# Fitting a minibinder to a bacterial four helix bundle

How do you grip a helical surface that mixes charge with grease? This site on a bacterial four helix bundle protein is rich in arginines, with amide, aromatic and aliphatic side chains scattered among them. A binder has to cover the nonpolar parts while compensating the polar groups for the water they lose.

Target sequence: MTSRFQPPPIIKAAEHMAVEIENAVRRFARYHRYQIGSDLRARSQQVFINANNAWRERAEQARWVAVLVRDIDALKQLLQIGKRVGAFASFRQFEMLIRQAEELGMQAGGWRRRLREVSHAQNAQADGVAQRGKKLSTRTALAGANS

Starting minibinder, 79 residues: MSERVRRIERLLDEVLEASTRGNRALMNIISKSGDEEIRRRAEEANEKLTKASHAVMAVLLEELEEAEEEARRRRRRRS

The two are predicted to dock like this:
């Protein structure tokens, strides 16, 4: 089994959300479908692509995760606009999408915090004052690989 | 109402559907391929498809508004 090379859950979740947004937009009235609907589709695709790049572009991972966090926030804003203008077929449809976007945001934010914690631990060890008698960083590296 | 309006609406739907299907296929390639060059090309293609689709739909929406406004003006000027 090659599960250590499988994409993190956030990438599948972002792809799923992009598909769900496409399904929702197909049910928008014409007036909304080609304006806010197009914006929603484009932003959700960008979120997925940024998540995939954050996973695969290891040298630039922190930058891609920062872009991902911003794009998820932008997607949430577009979802709220769509709700406000009455584009969604039902409140439940909007509610499902905004919850998925909020979950993506929490995952991306956690990923960003993990990257900063790993960087701080590596810098502390490089200073030669690294913790005598403390083994804090071992669990941190392993947990980051599983998220 | 007008045949021009219906024709433009049909084109908008066709562009959206084609973009949707293309974007899904390209995102699947990006997700599953282990080849970095293939992923890079698919990302480029997906970005270009999305940009082209938006540009075409924007022009068609503008044409749709003009067609609808012209039809309204013709009705108002009939005696």
């Amino acid at each position: 089994m090659t599960s250590r090379f499988q994409p993190p859950p956030i990438i599948k979740a972002a792809e799923h959300m992009a598909v769900e947004i496409e399904n929702a937009v197909r049910r928008f009235a014409r007036y909304h479908r080609y304006q806010i609907g197009s914006d929603l589709r484009a932003r959700s695709q960008q979120v997925f692509i940024n998540a995939n790049n954050a996973w695969r572009e290891r040298a630039e991972q922190a930058r891609w995760v920062a872009v991902l966090v911003r794009d998820i926030d932008a997607l949430k804003q577009l979802l709220q606009i769509g709700k406000r203008v009455g584009a969604f077929a039902s409140f439940r449809q909007f509610e499902m999408l905004i919850r998925q976007a909020e979950e993506l945001g929490m995952q991306a934010g956690g990923w960003r915090r993990r990257l900063r914690e790993v960087s701080h631990a590596q810098n502390a060890q490089a200073d030669g004052v690294a913790q005598r008698g403390k083994k804090l960083s071992t669990r941190t590296a392993l947990a980051g690989a599983n998220s | 109402m007008s045949e021009r309006v219906r024709r433009i609406e049909r084109l908008l739907d066709e562009v959206l559907e084609a973009s949707t299907r293309g974007n899904r296929a390209l995102m699947n390639i990006i997700s599953k391929s282990g080849d970095e060059e293939i992923r890079r090309r698919a990302e480029e293609a997906n970005e270009k498809l999305t940009k082209a689709s938006h540009a075409v739909m924007a022009v068609l929406l503008e044409e749709l508004e003009e067609a609808e406004e012209e039809a309204r003006r013709r009705r108002r000027r009939r005696s």

The structures and binding changes described here are all computed, not measured. Each variant is made from the parent, meaning the best design so far, and mutations are always in the binder.

## L16D + S19Y

In the binder's first helix, L16 rests against target R33, Y34 and R41, while S19 only grazes R41. How does L16D + S19Y affect binding?

Prediction: Negative.

No reliable bound pose emerges, and the starting design stays. Replacing a packed leucine with a charge may be costly, though the bulky tyrosine could also be responsible.

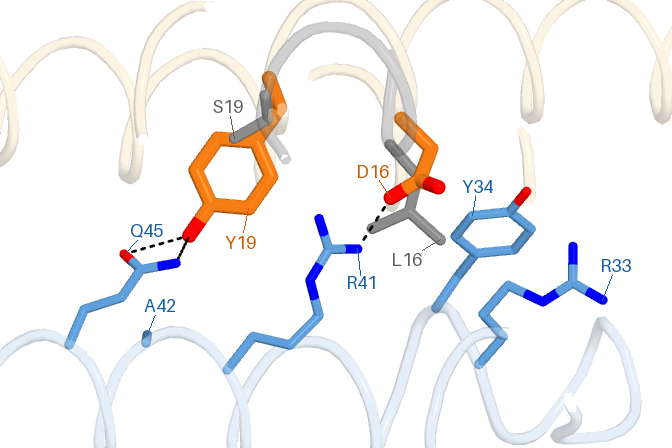
L16D + S19Y near target R33, Y34, R41 and Q45, with old side chains gray, new ones orange and target residues blue. Only one of the repeated predictions is pictured each time, with dashes for its possible hydrogen bonds; a bond that most other predictions lack is treated as absent in the text.

## L16W

Here the same leucine, lying against target R33, Y34 and R41, becomes tryptophan. Does binding rise?

Prediction: Yes, it rises.

W16 meets target V25, Y34, S38 and R41, and its broad ring probably covers this patch more fully. Binder S19 takes over from T20 in hydrogen bonding to target R41, binder E43 gains a hydrogen bond to target N53, and binder M57 reaches target Y34. This variant becomes the parent.

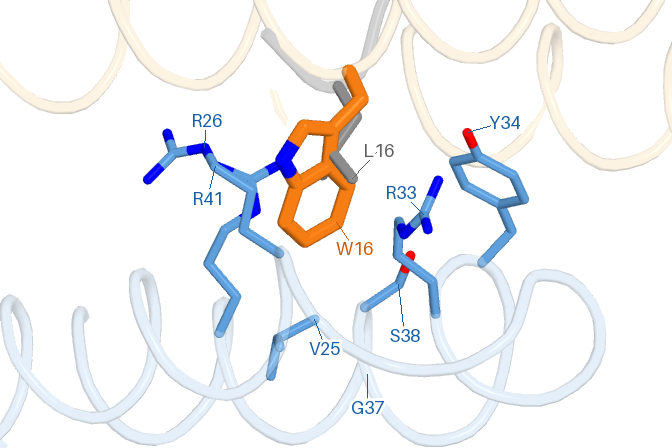
L16W among target V25, R33, Y34, S38 and R41.

## L12K

Binder L12, a turn before the tryptophan, leans on target Y34. What does L12K do to complex formation?

Prediction: Complex formation is strongly disfavoured.

The variant cannot be placed with confidence and is dropped. Leucine likely gives the tyrosine ring a nonpolar neighbour that lysine, with its charged tip, cannot imitate.

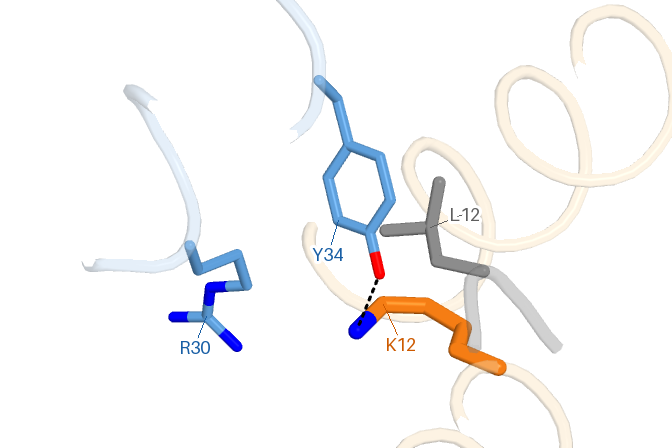
L12K beside target R30 and Y34.

## E43D

On the binder's second helix, E43 touches target I49 and hydrogen bonds to N53. What is the effect of shortening it to aspartate?

Prediction: Neutral.

D43 hardly reaches either target residue, which suggests that these contacts add little. The parent keeps E43.

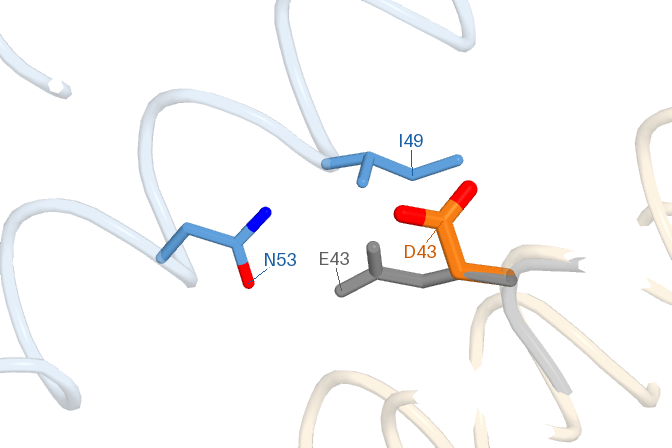
E43D beside target I49 and N53.

## W16Q + K32Q

Binder W16 covers target V25, Y34, S38 and R41, while K32, at the end of the first helix, brushes target R56. Does binding rise when both become glutamine?

Prediction: No, it falls.

Q16 contacts target R33 and Y34, and Q32 makes no lasting contact. Losing the ring is the likelier cause, although the mutations are not tested separately. The parent stands.

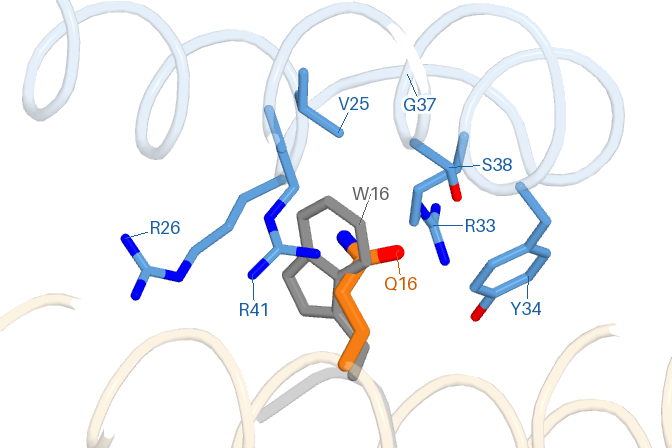
W16Q among target V25, R33, Y34, S38 and R41.

## D13L

D13, in the binder's first helix, forms a salt bridge with target R33 and a hydrogen bond with Y34. How does complex formation respond to D13L?

Prediction: It is heavily disfavoured.

There is no trustworthy pose, and D13 stays. Leucine's side chain can make neither polar interaction, which plausibly matters in this parent.

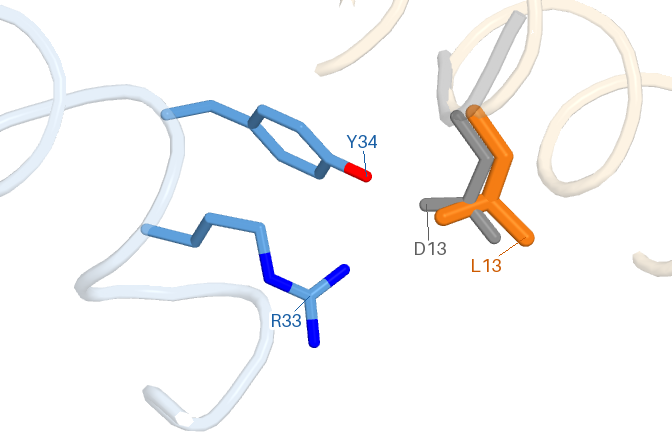
D13L laid onto the parent's pose, with target R33 and Y34.

## T50D

T50, in the binder's second helix, lightly touches target A42 and Q45. What is the effect of T50D on binding?

Prediction: Strongly negative.

The complex becomes uncertain, and the mutation is discarded. Such faint contacts do not explain so large a loss, though a carboxylate might be poorly hydrated here.

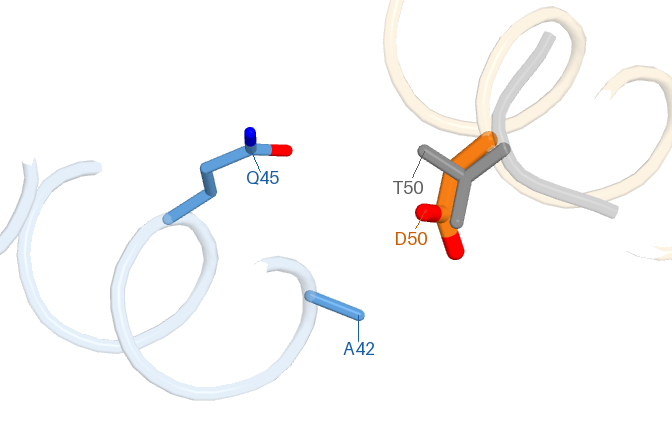
T50D beside target A42 and Q45.

## R24M + E36P

Binder R24, in the first helix, forms a salt bridge with target E22. Binder E36, early in the second, sits near the like charge of target E57. Does R24M + E36P increase binding?

Prediction: No, it stays about level.

M24 just brushes target V19, and P36 has no stable partner. Either both charge pairings matter little, or losing an attraction offsets relieving a repulsion. Neither mutation is kept.

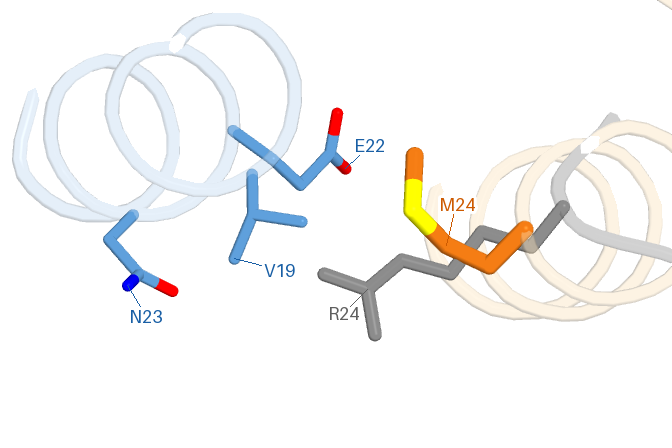
R24M near target V19, E22 and N23.

## W16D + S31E

Binder W16 spans the patch around target Y34 and R41. Farther along the first helix, S31 makes a backbone hydrogen bond with target R56. How does the complex fare with W16D + S31E?

Prediction: Its formation is strongly disfavoured.

No convincing pose is found, so the parent remains. Acids might seem natural partners for arginines, but here they apparently cannot replace the ring's packing. Either mutation could contribute.

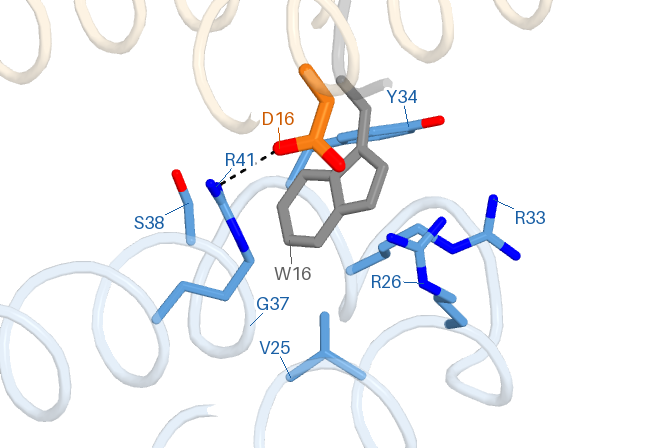
W16D among target V25, Y34, S38 and R41.

## W16D + L61E

Binder W16 and L61 both press on target Y34, from the first and second helices respectively. What is the effect of making both acidic?

Prediction: Negative, by a wide margin.

This variant also lacks a dependable pose and is set aside. Together, the mutations probably strip the tyrosine of much of its nonpolar cover.

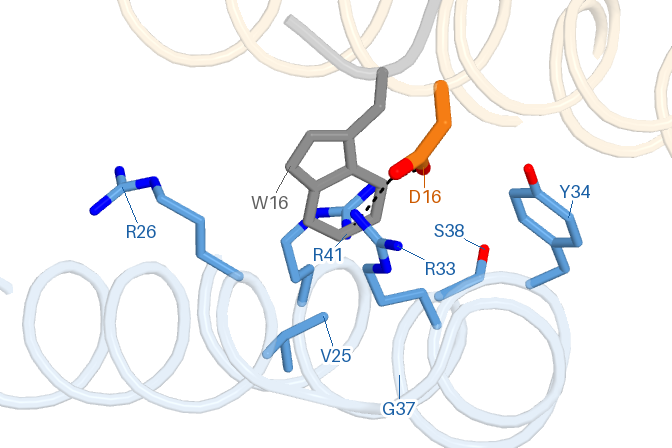
W16D with target R33, Y34, G37 and R41.

## R24Y

Binder R24, the salt bridge partner of target E22, now changes alone. Does tyrosine raise binding?

Prediction: No, it stays roughly flat.

Y24 hydrogen bonds to the backbone of target A18 and lies against V19, while binder T20 regains its hydrogen bond to target R41. As with methionine, the salt bridge looks dispensable. The parent retains R24.

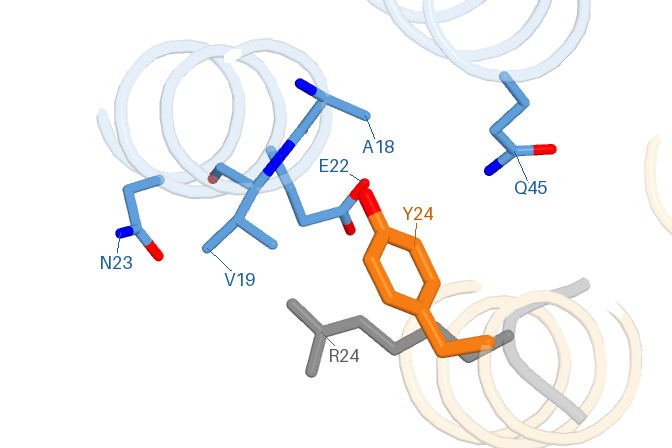
R24Y near target A18, V19 and E22.

## M27F + I30G

Late in the binder's first helix, M27 sits against target Q45 and F48. Binder I30 contacts target I49 and N52, with a backbone hydrogen bond to the latter. What does M27F + I30G mean for complex formation?

Prediction: It is sharply disfavoured.

The binder has no reliable placement, and both mutations are dropped. Glycine removes packing and tends to loosen helices, while the rigid phenylalanine may fit poorly.

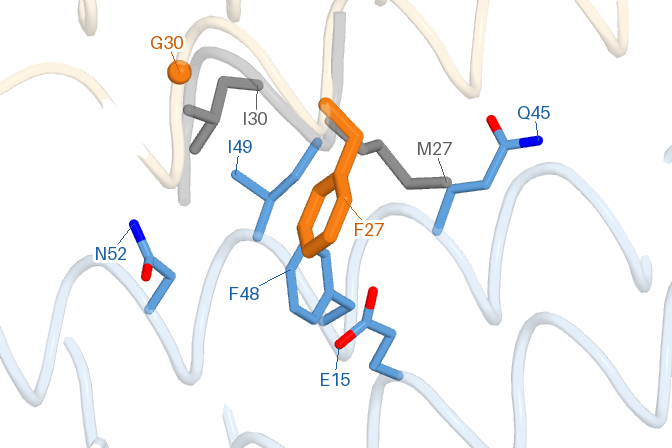
M27F + I30G laid onto the parent's pose, with target Q45, F48, I49 and N52.

## T20V + M27F

Binder T20, midway along the first helix, touches target E22, and binder M27 touches target Q45 and F48. What is the effect of T20V + M27F?

Prediction: Negative.

V20 and F27 keep the same partners, so the contacts do not explain the decline. Threonine's hydroxyl or methionine's flexibility may matter. The parent is unchanged.

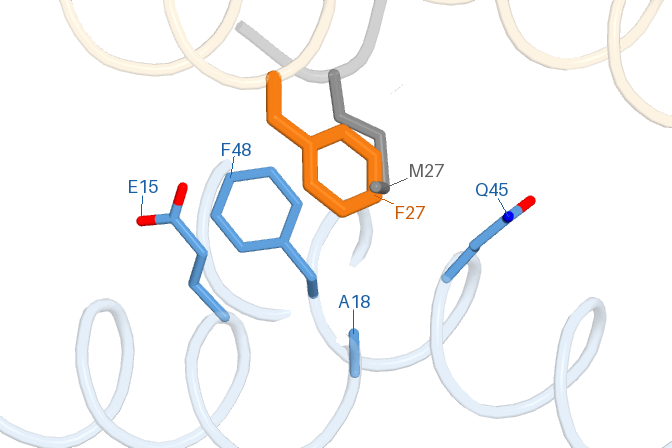
M27F near target E15, A18, Q45 and F48.

## N23Q + N46H

Binder N23, on the first helix, hydrogen bonds to target R41 and rests on Q45. Binder N46, on the second, scarcely reaches target Q45 and I49. Does binding rise with N23Q + N46H?

Prediction: Yes, it rises greatly.

Q23 packs against and hydrogen bonds to both target R41 and Q45. H46 also hydrogen bonds to target Q45 and lies against I49. The pose shifts, and binder D13 loses a hydrogen bond to target Y34.

The longer side chains seem to let both helices engage target Q45, although neither mutation can be credited alone. This variant becomes the parent.

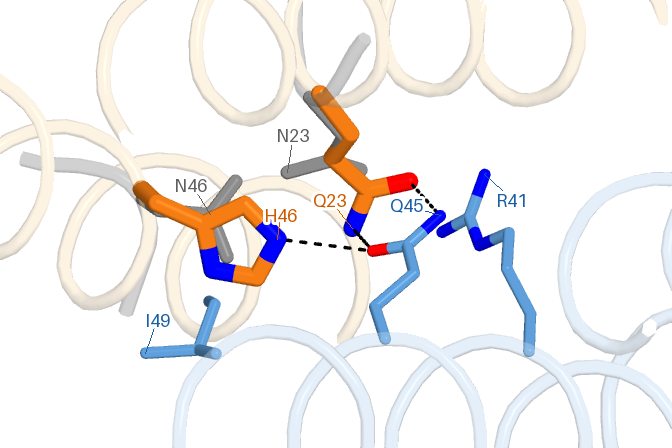
N23Q + N46H with target R41, Q45 and I49.

## I30V

Binder I30 lies against target I49 and N52. How does trimming it to valine affect complex formation?

Prediction: It is essentially unaffected.

V30 only skims target I49, N52 and R56, but the pose adjusts. Binder M27 reaches target I49, binder S31 hydrogen bonds to target N52, and binder S33 gains a backbone hydrogen bond with target R56. These gains may offset the lost packing. The parent keeps I30.

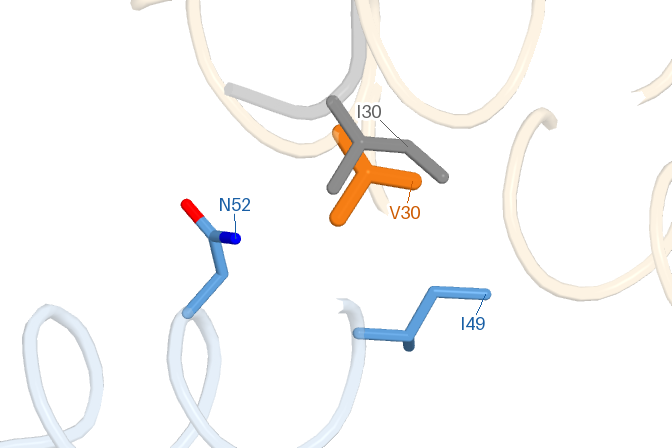
I30V beside target I49 and N52.

## Q23Y

Binder Q23 both packs and hydrogen bonds with target R41 and Q45. What is the effect of tyrosine here?

Prediction: Negative.

Y23 touches both residues but hydrogen bonds to neither. In the shifted pose, binder D13 regains its bond to target Y34 and binder I30 makes a backbone hydrogen bond with target N52, while binder R24 nears the like charge of target R26. Losing the amide's bonds is a likely cause, and Q23 stays.

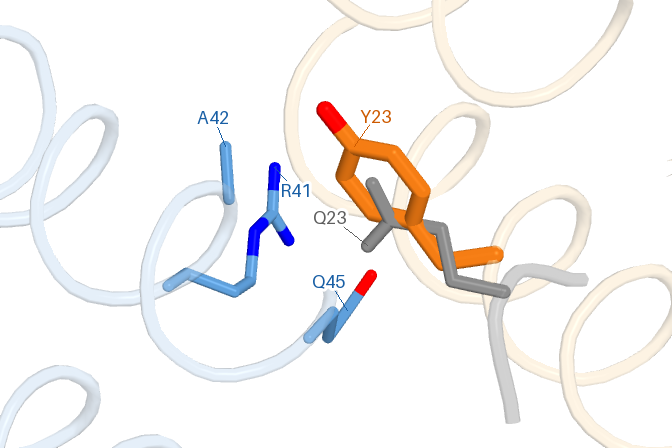
Q23Y beside target R41, A42 and Q45.

## W16D + S31R

In this parent, W16 covers target V25, Y34, G37, S38 and R41, with a backbone hydrogen bond to R41. Binder S31 touches target F48 and has a backbone hydrogen bond with R56. What happens to complex formation with W16D + S31R?

Prediction: It is strongly disfavoured.

D16 touches target Y34 and forms a salt bridge with R41. R31 keeps the serine's contacts and adds a salt bridge to target E15. The pose moves, bringing extra hydrogen bonds from binder D13, I30 and S33. These gains probably cannot repay the loss of tryptophan's broad surface, though R31 may carry its own cost. The variant is dropped.

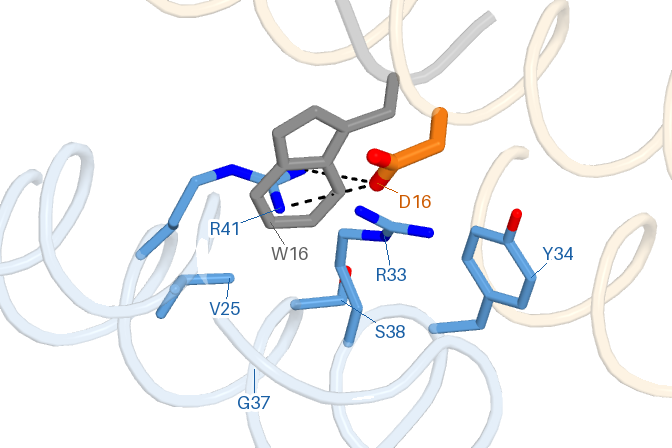
W16D among target V25, Y34, G37, S38 and R41.

## The resulting design

The best design carries L16W + N23Q + N46H. It is predicted to bind far better than the start, with a confidently modelled interface.

Final sequence: MSERVRRIERLLDEVWEASTRGQRALMNIISKSGDEEIRRRAEEAHEKLTKASHAVMAVLLEELEEAEEEARRRRRRRS

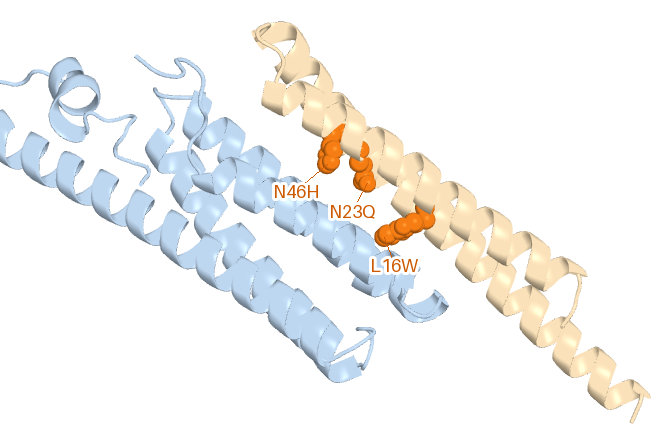
The final complex, with the target pale blue, the binder pale orange and side chains that differ from the start as orange spheres.

## What this target wants

The predictions favour a large aromatic side chain at binder position 16, spread over the target from V25 and Y34 to R41. Tryptophan outperforms leucine, and every variant with aspartate or glutamine there loses ground, though each has a second mutation. Binder L12 and L61 add nonpolar cover for target Y34, with the clearer evidence for L12.

They also favour hydrogen bonding partners that reach target R41 and Q45, supplied jointly by binder Q23 and H46. Near target F48 and I49, the preferred designs keep flexible methionine at binder position 27 and isoleucine or valine at 30. Binder positions 24, 36 and 43 tolerate the changes tried.

The mutations to avoid, by these predictions, are L12K, D13L, T50D and Q23Y, along with the pairs containing M27F. Despite the target's many arginines, every variant that adds an acid fares worse: the modelled gains come with broad packing and well placed hydrogen bonds.